This site asks a binder to handle two kinds of chemistry at once: an exposed loop mixes nonpolar methionines and prolines with acidic side chains and backbone groups that need hydrogen bonds, beside largely polar strands. The target is a CENP-V/GFA domain-containing protein from Gammaproteobacteria.

Target sequence: MQTYTGCCLCGQSHFTVDLKSLDVYACHCTLCQKWSGGIAMYLEASGHPMMDPDAPEAAFYASSSRSERYFCSGCGSPLWFKLTDPLRYFIPWTLLELSEYDRRRLILAAEIYTETQPTFCGLTGQYARLSGKEVDALDITH

Starting binder, a 63-residue helical minibinder: GEEIEVDLSDFTEEEKRELLAYFRDEKKYFAMRKAYKEAKKSGNKDAARFLKYLFYAAVKLRQ

Computed backbone of the complex, before any changes:
């Protein structure tokens, strides 16, 4: 567990966050596809992101009764996806300012919700591939 | 953002634990952000500087 800094596209939403690991999860569910415009690739945080005091408040959209999607109020960049019970936080990996050492330690741990993956796209390499049912059974939540 | 130099020796071990726990609680964290924004809006520079110092102290403690 280590603290990282990150920022949105326009530079206004600076934040710090503790990550549980550098394991990336590629989500193919339809909500994540609609929000990200493609494959959503997250790192799991161990707690809520801490916005710089001078950063604007993040906007959010409640995408279900148990999920909220936070985004920069200036440029619209997705910032984090929050599950509300239990509390879990997922950060697009591309927002993080990673050292060369940390970038080399990123791994893609699994592709999830693969039943809704478009046939025209995929990832190179061999990864665990989990349906939504399998994610629920393994307590890997989205 | 403005860099603030934090000296953690300003805090006892108990104070460090309490500060970290405070900022890790989401509701208390958002309350702190609101207090900071209000201090800035009202021109209370001493309160704003103090609250910003606490924020950066909490960040430093999480490392």
């Amino acid at each position: 567990m280590q603290t990282y800094t990150g920022c949105c596209l326009c530079g206004q939403s600076h934040f710090t966050v503790d990550l549980k690991s550098l394991d990336v999860y590629a989500c193919h569910c339809t909500l994540c596809q609609k929000w990200s415009g493609g494959i959503a690739m997250y790192l799991e945080a161990s707690g809520h992101p801490m916005m710089d005091p001078d950063a604007p408040e993040a906007a959010f959209y409640a995408s279900s009764s148990r999920s909220e999607r936070y985004f920069c109020s200036g440029c619209g960049s997705p910032l984090w996806f929050k599950l509300t019970d239990p509390l879990r936080y997922f950060i697009p990996w591309t927002l993080l300012e990673l050292s060369e050492y940390d970038r080399r330690r990123l791994i893609l741990a699994a592709e999830i919700y693969t039943e809704t993956q478009p046939t025209f796209c995929g990832l190179t390499g061999q990864y665990a591939r989990l349906s939504g049912k399998e994610v629920d059974a393994l307590d890997i939540t989205h | 953002g403005e860099e603030i130099e934090v000296d953690l020796s300003d805090f006892t071990e108990e104070e460090k634990r309490e500060l970290l726990a405070y900022f890790r609680d989401e509701k208390k964290y958002f309350a702190m952000r609101k207090a900071y924004k209000e201090a800035k809006k009202s021109g209370n520079k001493d309160a704003a500087r103090f609250l910003k110092y606490l924020f950066y102290a909490a960040v430093k403690l999480r490392q």

Nothing here is measured; every structure and outcome is a computed prediction. Mutations are always in the binder, and each mutant is compared with the baseline, the best design so far.

At the start, binder helices 2 and 3 meet the target loop running from His48 to Glu57, while helix 1 reaches target His48, Met50 and Asp18.

## Mutant 1: D25K/F55I

D25K/F55I versus the baseline: the mutant is predicted to bind far more weakly. Binder Phe55, on helix 3, lies along target Met50 through Pro53, whereas binder loop residue Asp25 only grazes target His48. The mutant has no reliable placement. Losing the broad ring is a plausible cause, though the charge reversal may contribute. The baseline stays.

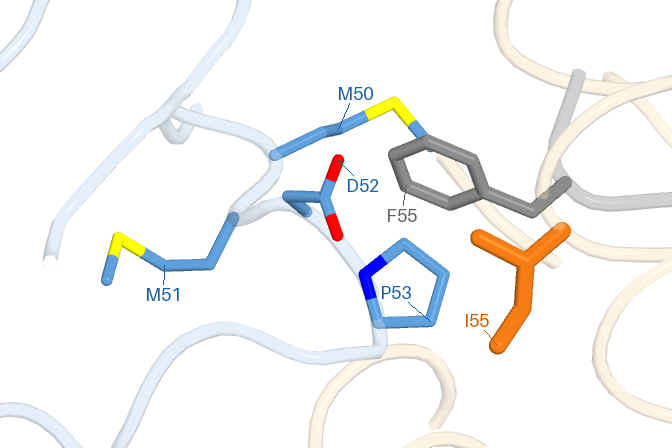
F55I beside target Met50 through Pro53, with the old side chain gray, the new one orange and target residues blue. Here and below, any dashes link polar atoms that lie close in one sampled model; a bond that most other predictions lack is treated as absent in the text.

## Mutant 2: F55Y/Y56L/R62M

As a variant of the baseline, F55Y/Y56L/R62M is predicted to be about as effective a binder. On helix 3, Tyr55 keeps the ring contacts and adds hydrogen bonds to the target loop's backbone, but Leu56 loses target Asp52 and Pro53. Binder Met62 trades a salt bridge with target Asp18 for packing against Thr3 and Thr16. Gains and losses may cancel, and nothing is kept.

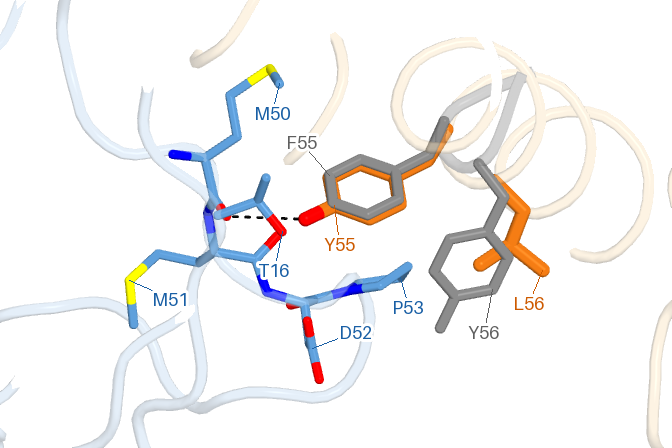
F55Y and Y56L with target Thr16 and Met50 through Pro53.

## Mutant 3: K40D/Y56E

Binding is computed for K40D/Y56E, and the pair hurts it. In the baseline, Lys40 on helix 2 pairs with target Asp54, and binder Tyr56 hydrogen-bonds to target Asp52. Both become acids facing acids, so repulsion probably explains why no dependable complex emerges. The baseline stays.

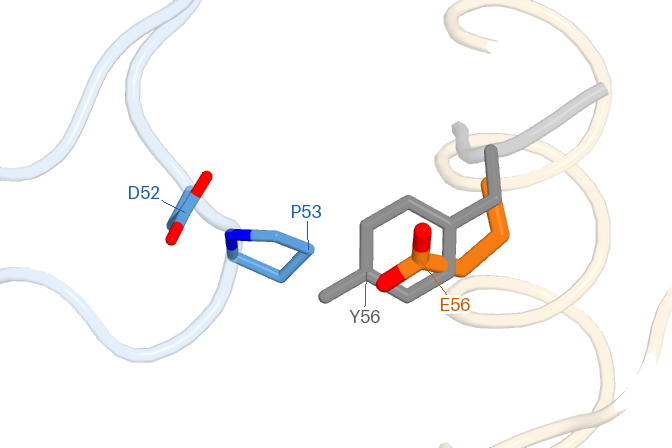
Y56E with target Asp52 and Pro53.

## Mutant 4: K37T/Y56I

All told, K37T/Y56I is expected to bind the target more weakly. Its position on the target is uncertain. Threonine is probably too short for the hydrogen bond that Lys37, on helix 2, makes to the target's Ala55 backbone, and isoleucine lacks the ring that rests on target Pro53. Either could matter; neither is kept.

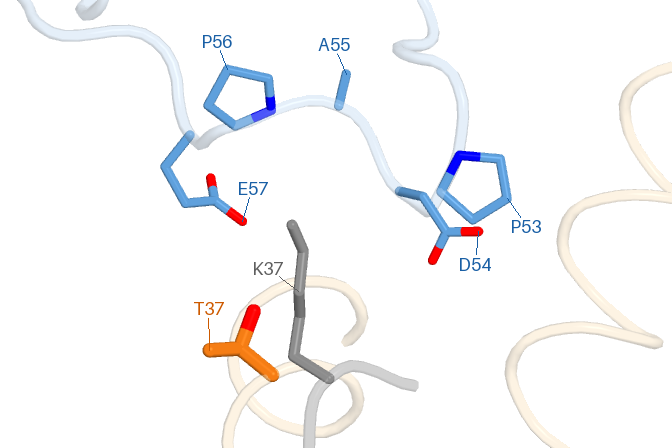
K37T with target Pro53 through Glu57.

## Mutant 5: F55Y/R62K

So, F55Y/R62K versus the baseline: predicted binding is about the same. Binder Lys62 preserves the salt bridge to target Asp18 but leaves Met50. Binder Tyr55 again hydrogen-bonds to the target backbone without net benefit, perhaps because these bonds only replace ones to water. The baseline stays.

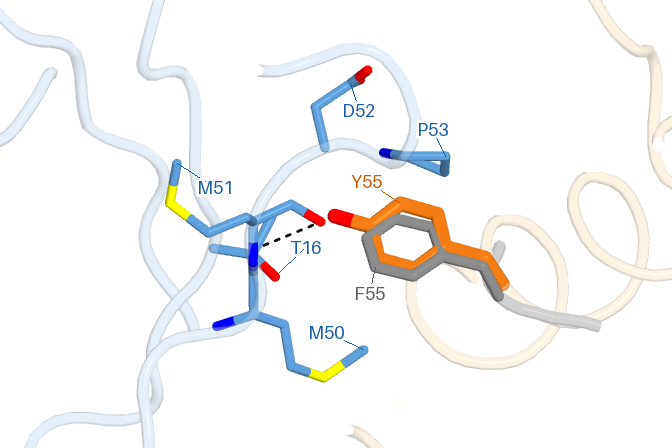
F55Y with target Thr16 and Met50 through Pro53.

## Mutant 6: Y56F/R62M

As a variant of the baseline, Y56F/R62M is a stronger predicted binder. Binder Phe56 gives up the hydrogen bond to target Asp52 but still covers Pro53. Binder Met62 loses the salt bridge to target Asp18, retains Met50, and settles against Thr3 and Thr16, whose methyl groups suit a flexible nonpolar chain. Mutant 2 also has Met62, so retaining a ring at binder position 56 may be part of the difference. Both mutations enter the baseline.

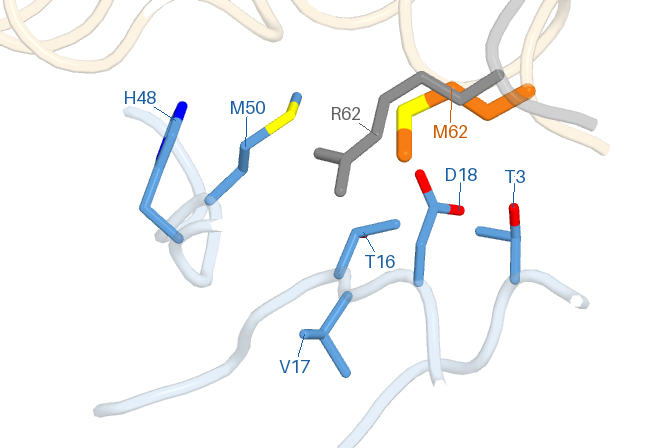
R62M with target Thr3, Thr16, Asp18 and Met50.

## Mutant 7: R33Y/Y36K

Binding is modelled for R33Y/Y36K, which hurts it badly. From helix 2, Arg33 hydrogen-bonds along the target loop's backbone and pairs with its Glu57, while binder Tyr36 covers target Pro53 and bonds to Asp54. The mutant cannot be placed with confidence. Tyrosine lacks arginine's charge and spread of donors, and lysine has no ring, so both sets of contacts likely suffer. The baseline stays.

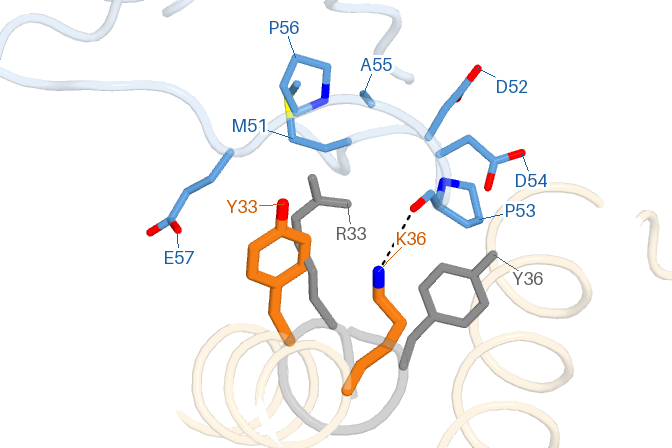
R33Y and Y36K with target Met51 through Glu57.

## Mutant 8: K16Q/F56Y

All told, K16Q/F56Y shows little difference in predicted binding. Position 16, on binder helix 1, makes no lasting target contact either way. Binder Tyr56 recovers its bond to target Asp52, while binder Phe55 slips off target Met50 and Met51. The hydroxyl seems dispensable, which points to Met62 as a source of the gain in mutant 6 without proving it. Neither mutation is kept.

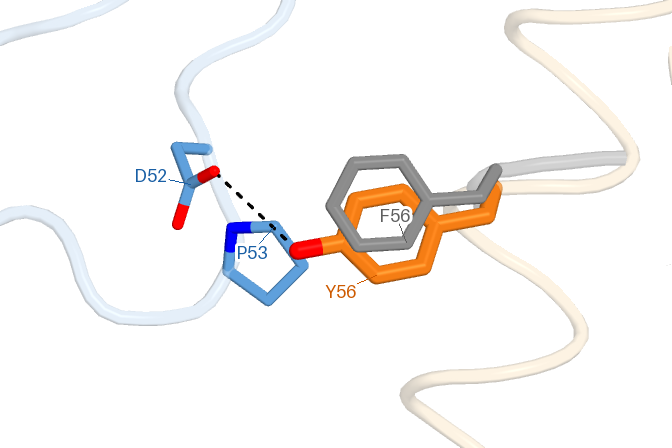
F56Y with target Asp52 and Pro53.

## Mutant 9: K16Q/Y29H/F55Y

K16Q/Y29H/F55Y versus the baseline: computed binding is far weaker, with no settled arrangement on the target. Tyr29, on binder helix 2, normally lies against target His48 and Met50 and bonds to the Met51 backbone. K16Q and F55Y have each appeared in neutral mutants, so suspicion falls on histidine, which may be too short to span those contacts. The baseline stays.

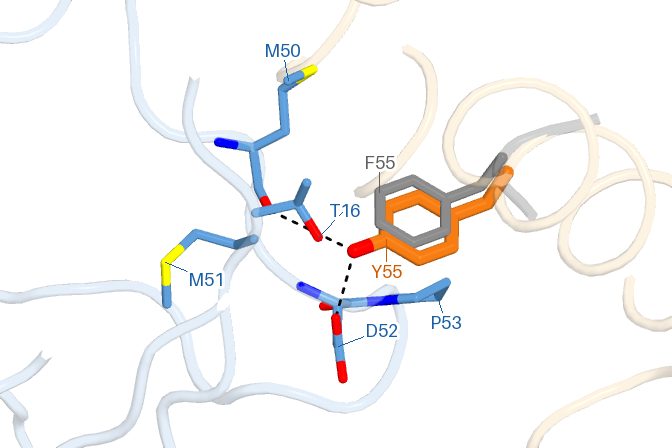
F55Y with target Thr16 and Met50 through Pro53.

## Mutant 10: N44D/F50Y/F56W

As a variant of the baseline, N44D/F50Y/F56W is modelled as a stronger binder. The larger ring of binder Trp56 covers target Asp52 as well as Pro53. Binder Arg33 shifts a backbone bond from target Pro53 to Met51, and binder Gln63 now meets target Thr3. Binder positions 44 (loop) and 50 (helix 3) have no persistent target contact before or after, making tryptophan the likeliest contributor, though it is not tested alone. All three carry forward.

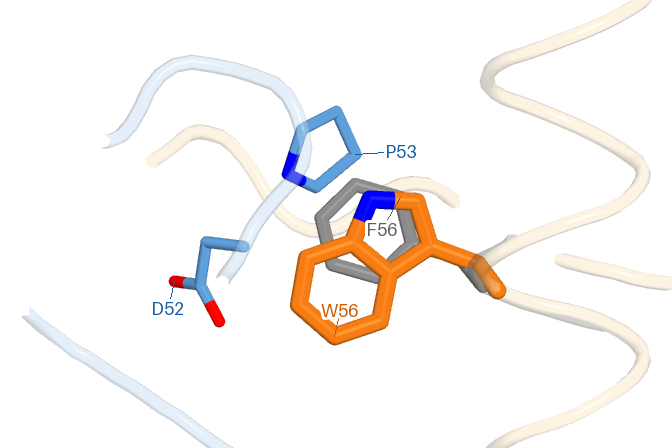
F56W with target Asp52 and Pro53.

## Mutant 11: R33V/K37I/F55P

Binding is computed for R33V/K37I/F55P, which damages it severely. No trustworthy complex results. Valine and isoleucine cannot replace the side-chain hydrogen bonds that binder Arg33 and Lys37 offer the target backbone. Proline removes the ring lying along target Met50 through Pro53 and may also kink helix 3. None is kept.

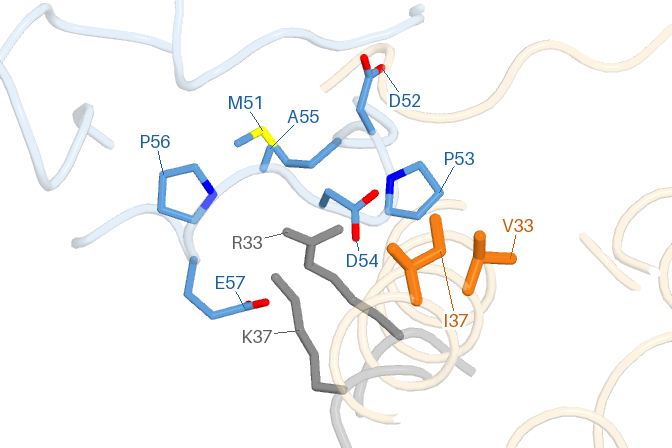
R33V and K37I, laid onto the earlier design's pose, with target Met51 through Glu57.

## Mutant 12: K37R/F55Y/V59R

All told, K37R/F55Y/V59R is predicted to bind much more weakly. Binder Arg37 leaves the target's Ala55 backbone to pair with Glu57. Binder Tyr55 gains hydrogen bonds but no longer packs against target Met50. On helix 3, Arg59 keeps valine's contact with target Thr16, adding a hydrogen bond there and a salt bridge to Asp52, while binder Gln63 loses target Thr3. These contacts do not explain so large a drop, though burying bulky charged groups may be costly. The baseline stays.

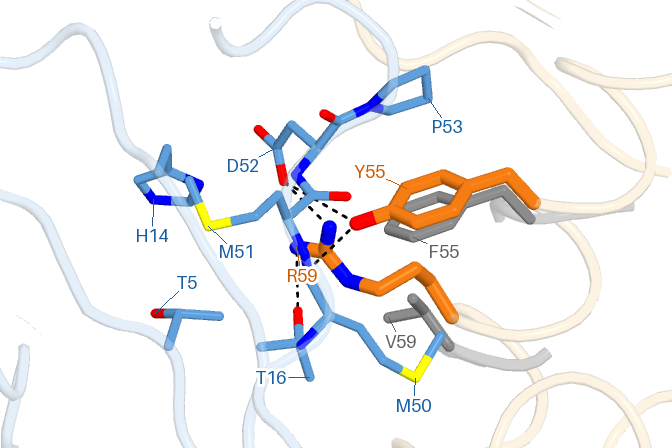
F55Y and V59R with target Thr16 and Met50 through Pro53.

## Mutant 13: E26T/Y29L

So, E26T/Y29L versus the baseline: expected binding is far weaker. Glu26, on binder helix 2, rests against target His48, pairs with Lys82 and hydrogen-bonds to Tyr89. Threonine has neither its reach nor its charge, and leucine lacks the ring and hydroxyl of binder Tyr29. The mutant finds no convincing placement, plausibly because both supports around target His48 go together. The baseline stays.

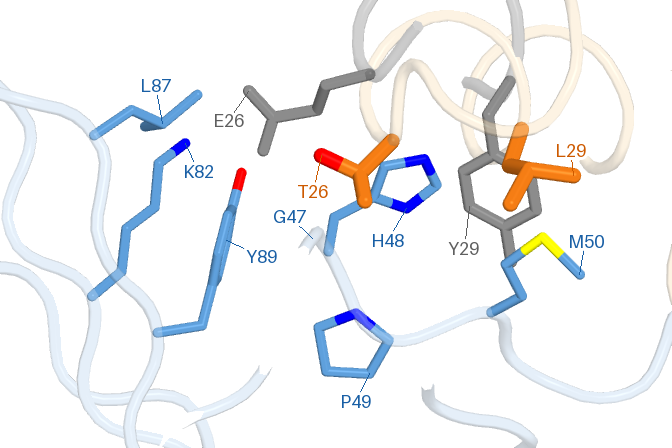
E26T and Y29L, laid onto the earlier design's pose, with target His48, Met50, Lys82 and Tyr89.

## Mutant 14: R24A/V59M

As a variant of the baseline, R24A/V59M is a weaker predicted binder. Ala24, on helix 1, loses the salt bridge to target Asp18 and merely brushes His48. Binder Met59 reaches target Met50 as well as Thr16, but binder Phe55 comes away from target Met50 through Asp52, suggesting crowding. New packing of binder Glu26 on target Lys82 and binder Met62 on target Val17 apparently fails to compensate. Neither mutation is kept.

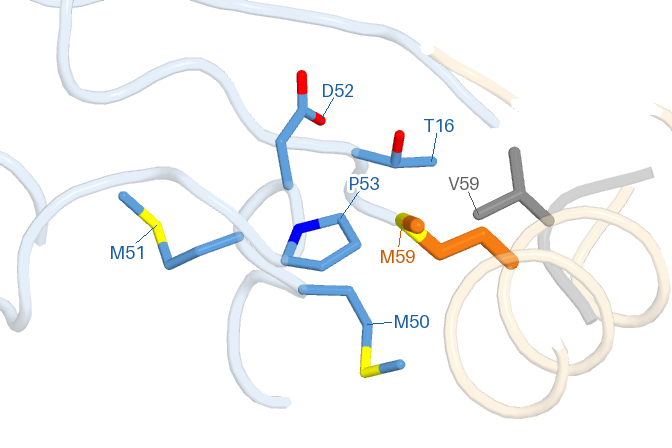
V59M with target Thr16 and Met50 through Pro53.

## Mutant 15: E26Y/V59N

Binding is modelled for E26Y/V59N, which hurts it greatly. The bound geometry is uncertain. Binder Tyr26 cannot form glutamate's salt bridge with target Lys82, and binder Asn59 puts a polar amide where valine met target Thr16. Together with mutant 13, this suggests the acid matters, although it is never changed alone. The baseline stays.

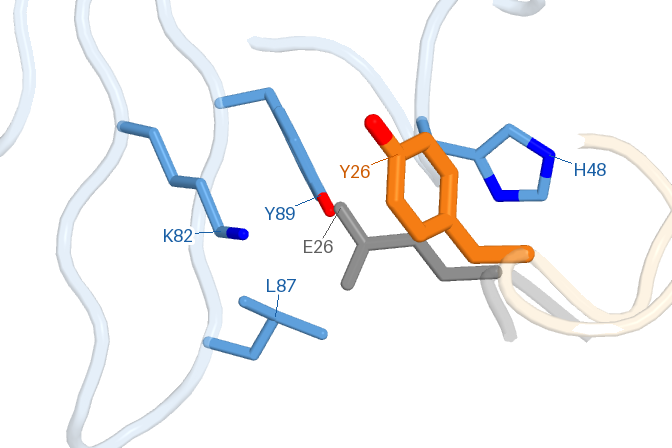
E26Y with target His48, Lys82, Leu87 and Tyr89.

## Mutant 16: K37M/K52N/F55L

All told, K37M/K52N/F55L is expected to bind far more weakly. Binder Met37 loses the bond to the target's Ala55 backbone, Asn52 on helix 3 loses the salt bridge to target Asp54, and binder Leu55 holds only target Pro53. Binder Tyr36 also disengages, while binder Trp56 and Val59 pick up target Asp54 and Pro53, respectively. The hold on the loop appears to loosen from both helices. The baseline stays.

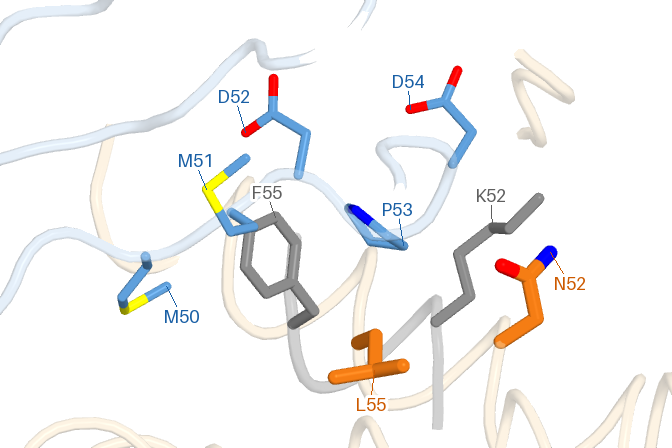
F55L and K52N with target Met50 through Asp54.

## Mutant 17: A31E/M32N

A31E/M32N versus the baseline: the mutant is predicted to bind more tightly. Both positions lie on binder helix 2, and neither steadily touches the target before or after, so contacts do not explain the gain. An indirect effect on the helix that presents Tyr29 and Arg33 is possible. Both mutations are kept.

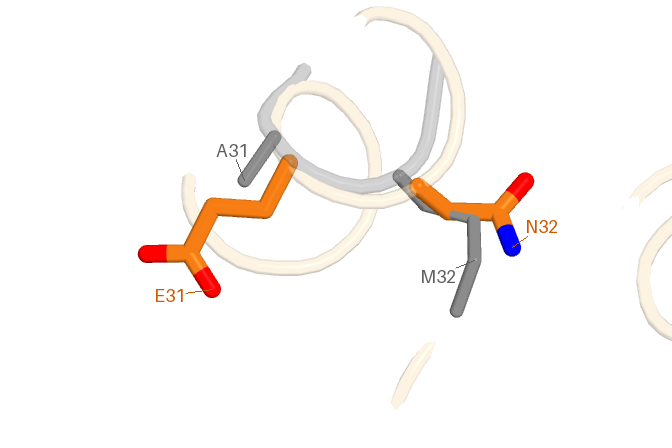
A31E and M32N, with no target residue close enough to draw.

## The resulting design

Mutant 17 is the best design overall. It carries A31E/M32N/N44D/F50Y/Y56W/R62M relative to the start and is predicted to bind far better, with a confidently modelled interface.

Final sequence: GEEIEVDLSDFTEEEKRELLAYFRDEKKYFENRKAYKEAKKSGDKDAARYLKYLFWAAVKLMQ

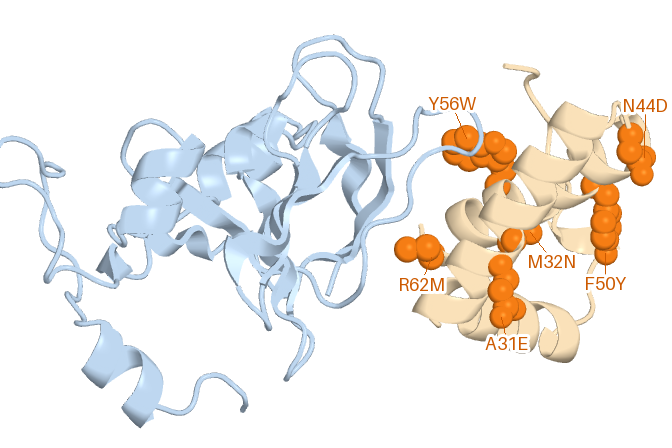
The whole final complex, with the target pale blue, the binder pale orange and side chains that differ from the start as orange spheres.

## What the target wants

The predictions favor aromatic rings along the target loop: binder Tyr29 against target His48 and Met50, Phe55 along target Met50 through Pro53, and Tyr36 and Trp56 around target Pro53. Tyrosine at binder position 55 is sometimes tolerated but shows no advantage. Facing the target's strand threonines, they favor a compact Val59 and a flexible, nonpolar Met62.

Around this packing, they favor well-placed charges. Binder Arg33 and Lys37 bond to the target loop's backbone, with Arg33 also meeting target Glu57. Binder Lys40 and Lys52 pair with target Asp54, binder Arg24 with target Asp18, and binder Glu26 with target Lys82.

Because every mutant combines changes, these assignments are inferences. Within that limit, the predictions argue against acids facing the acidic loop, shortened or neutralized charged contacts, nonaromatic residues at binder position 55, and bulky or polar ones at 59. They favor keeping the rings seated and the backbone bonds intact over simply adding polar contacts.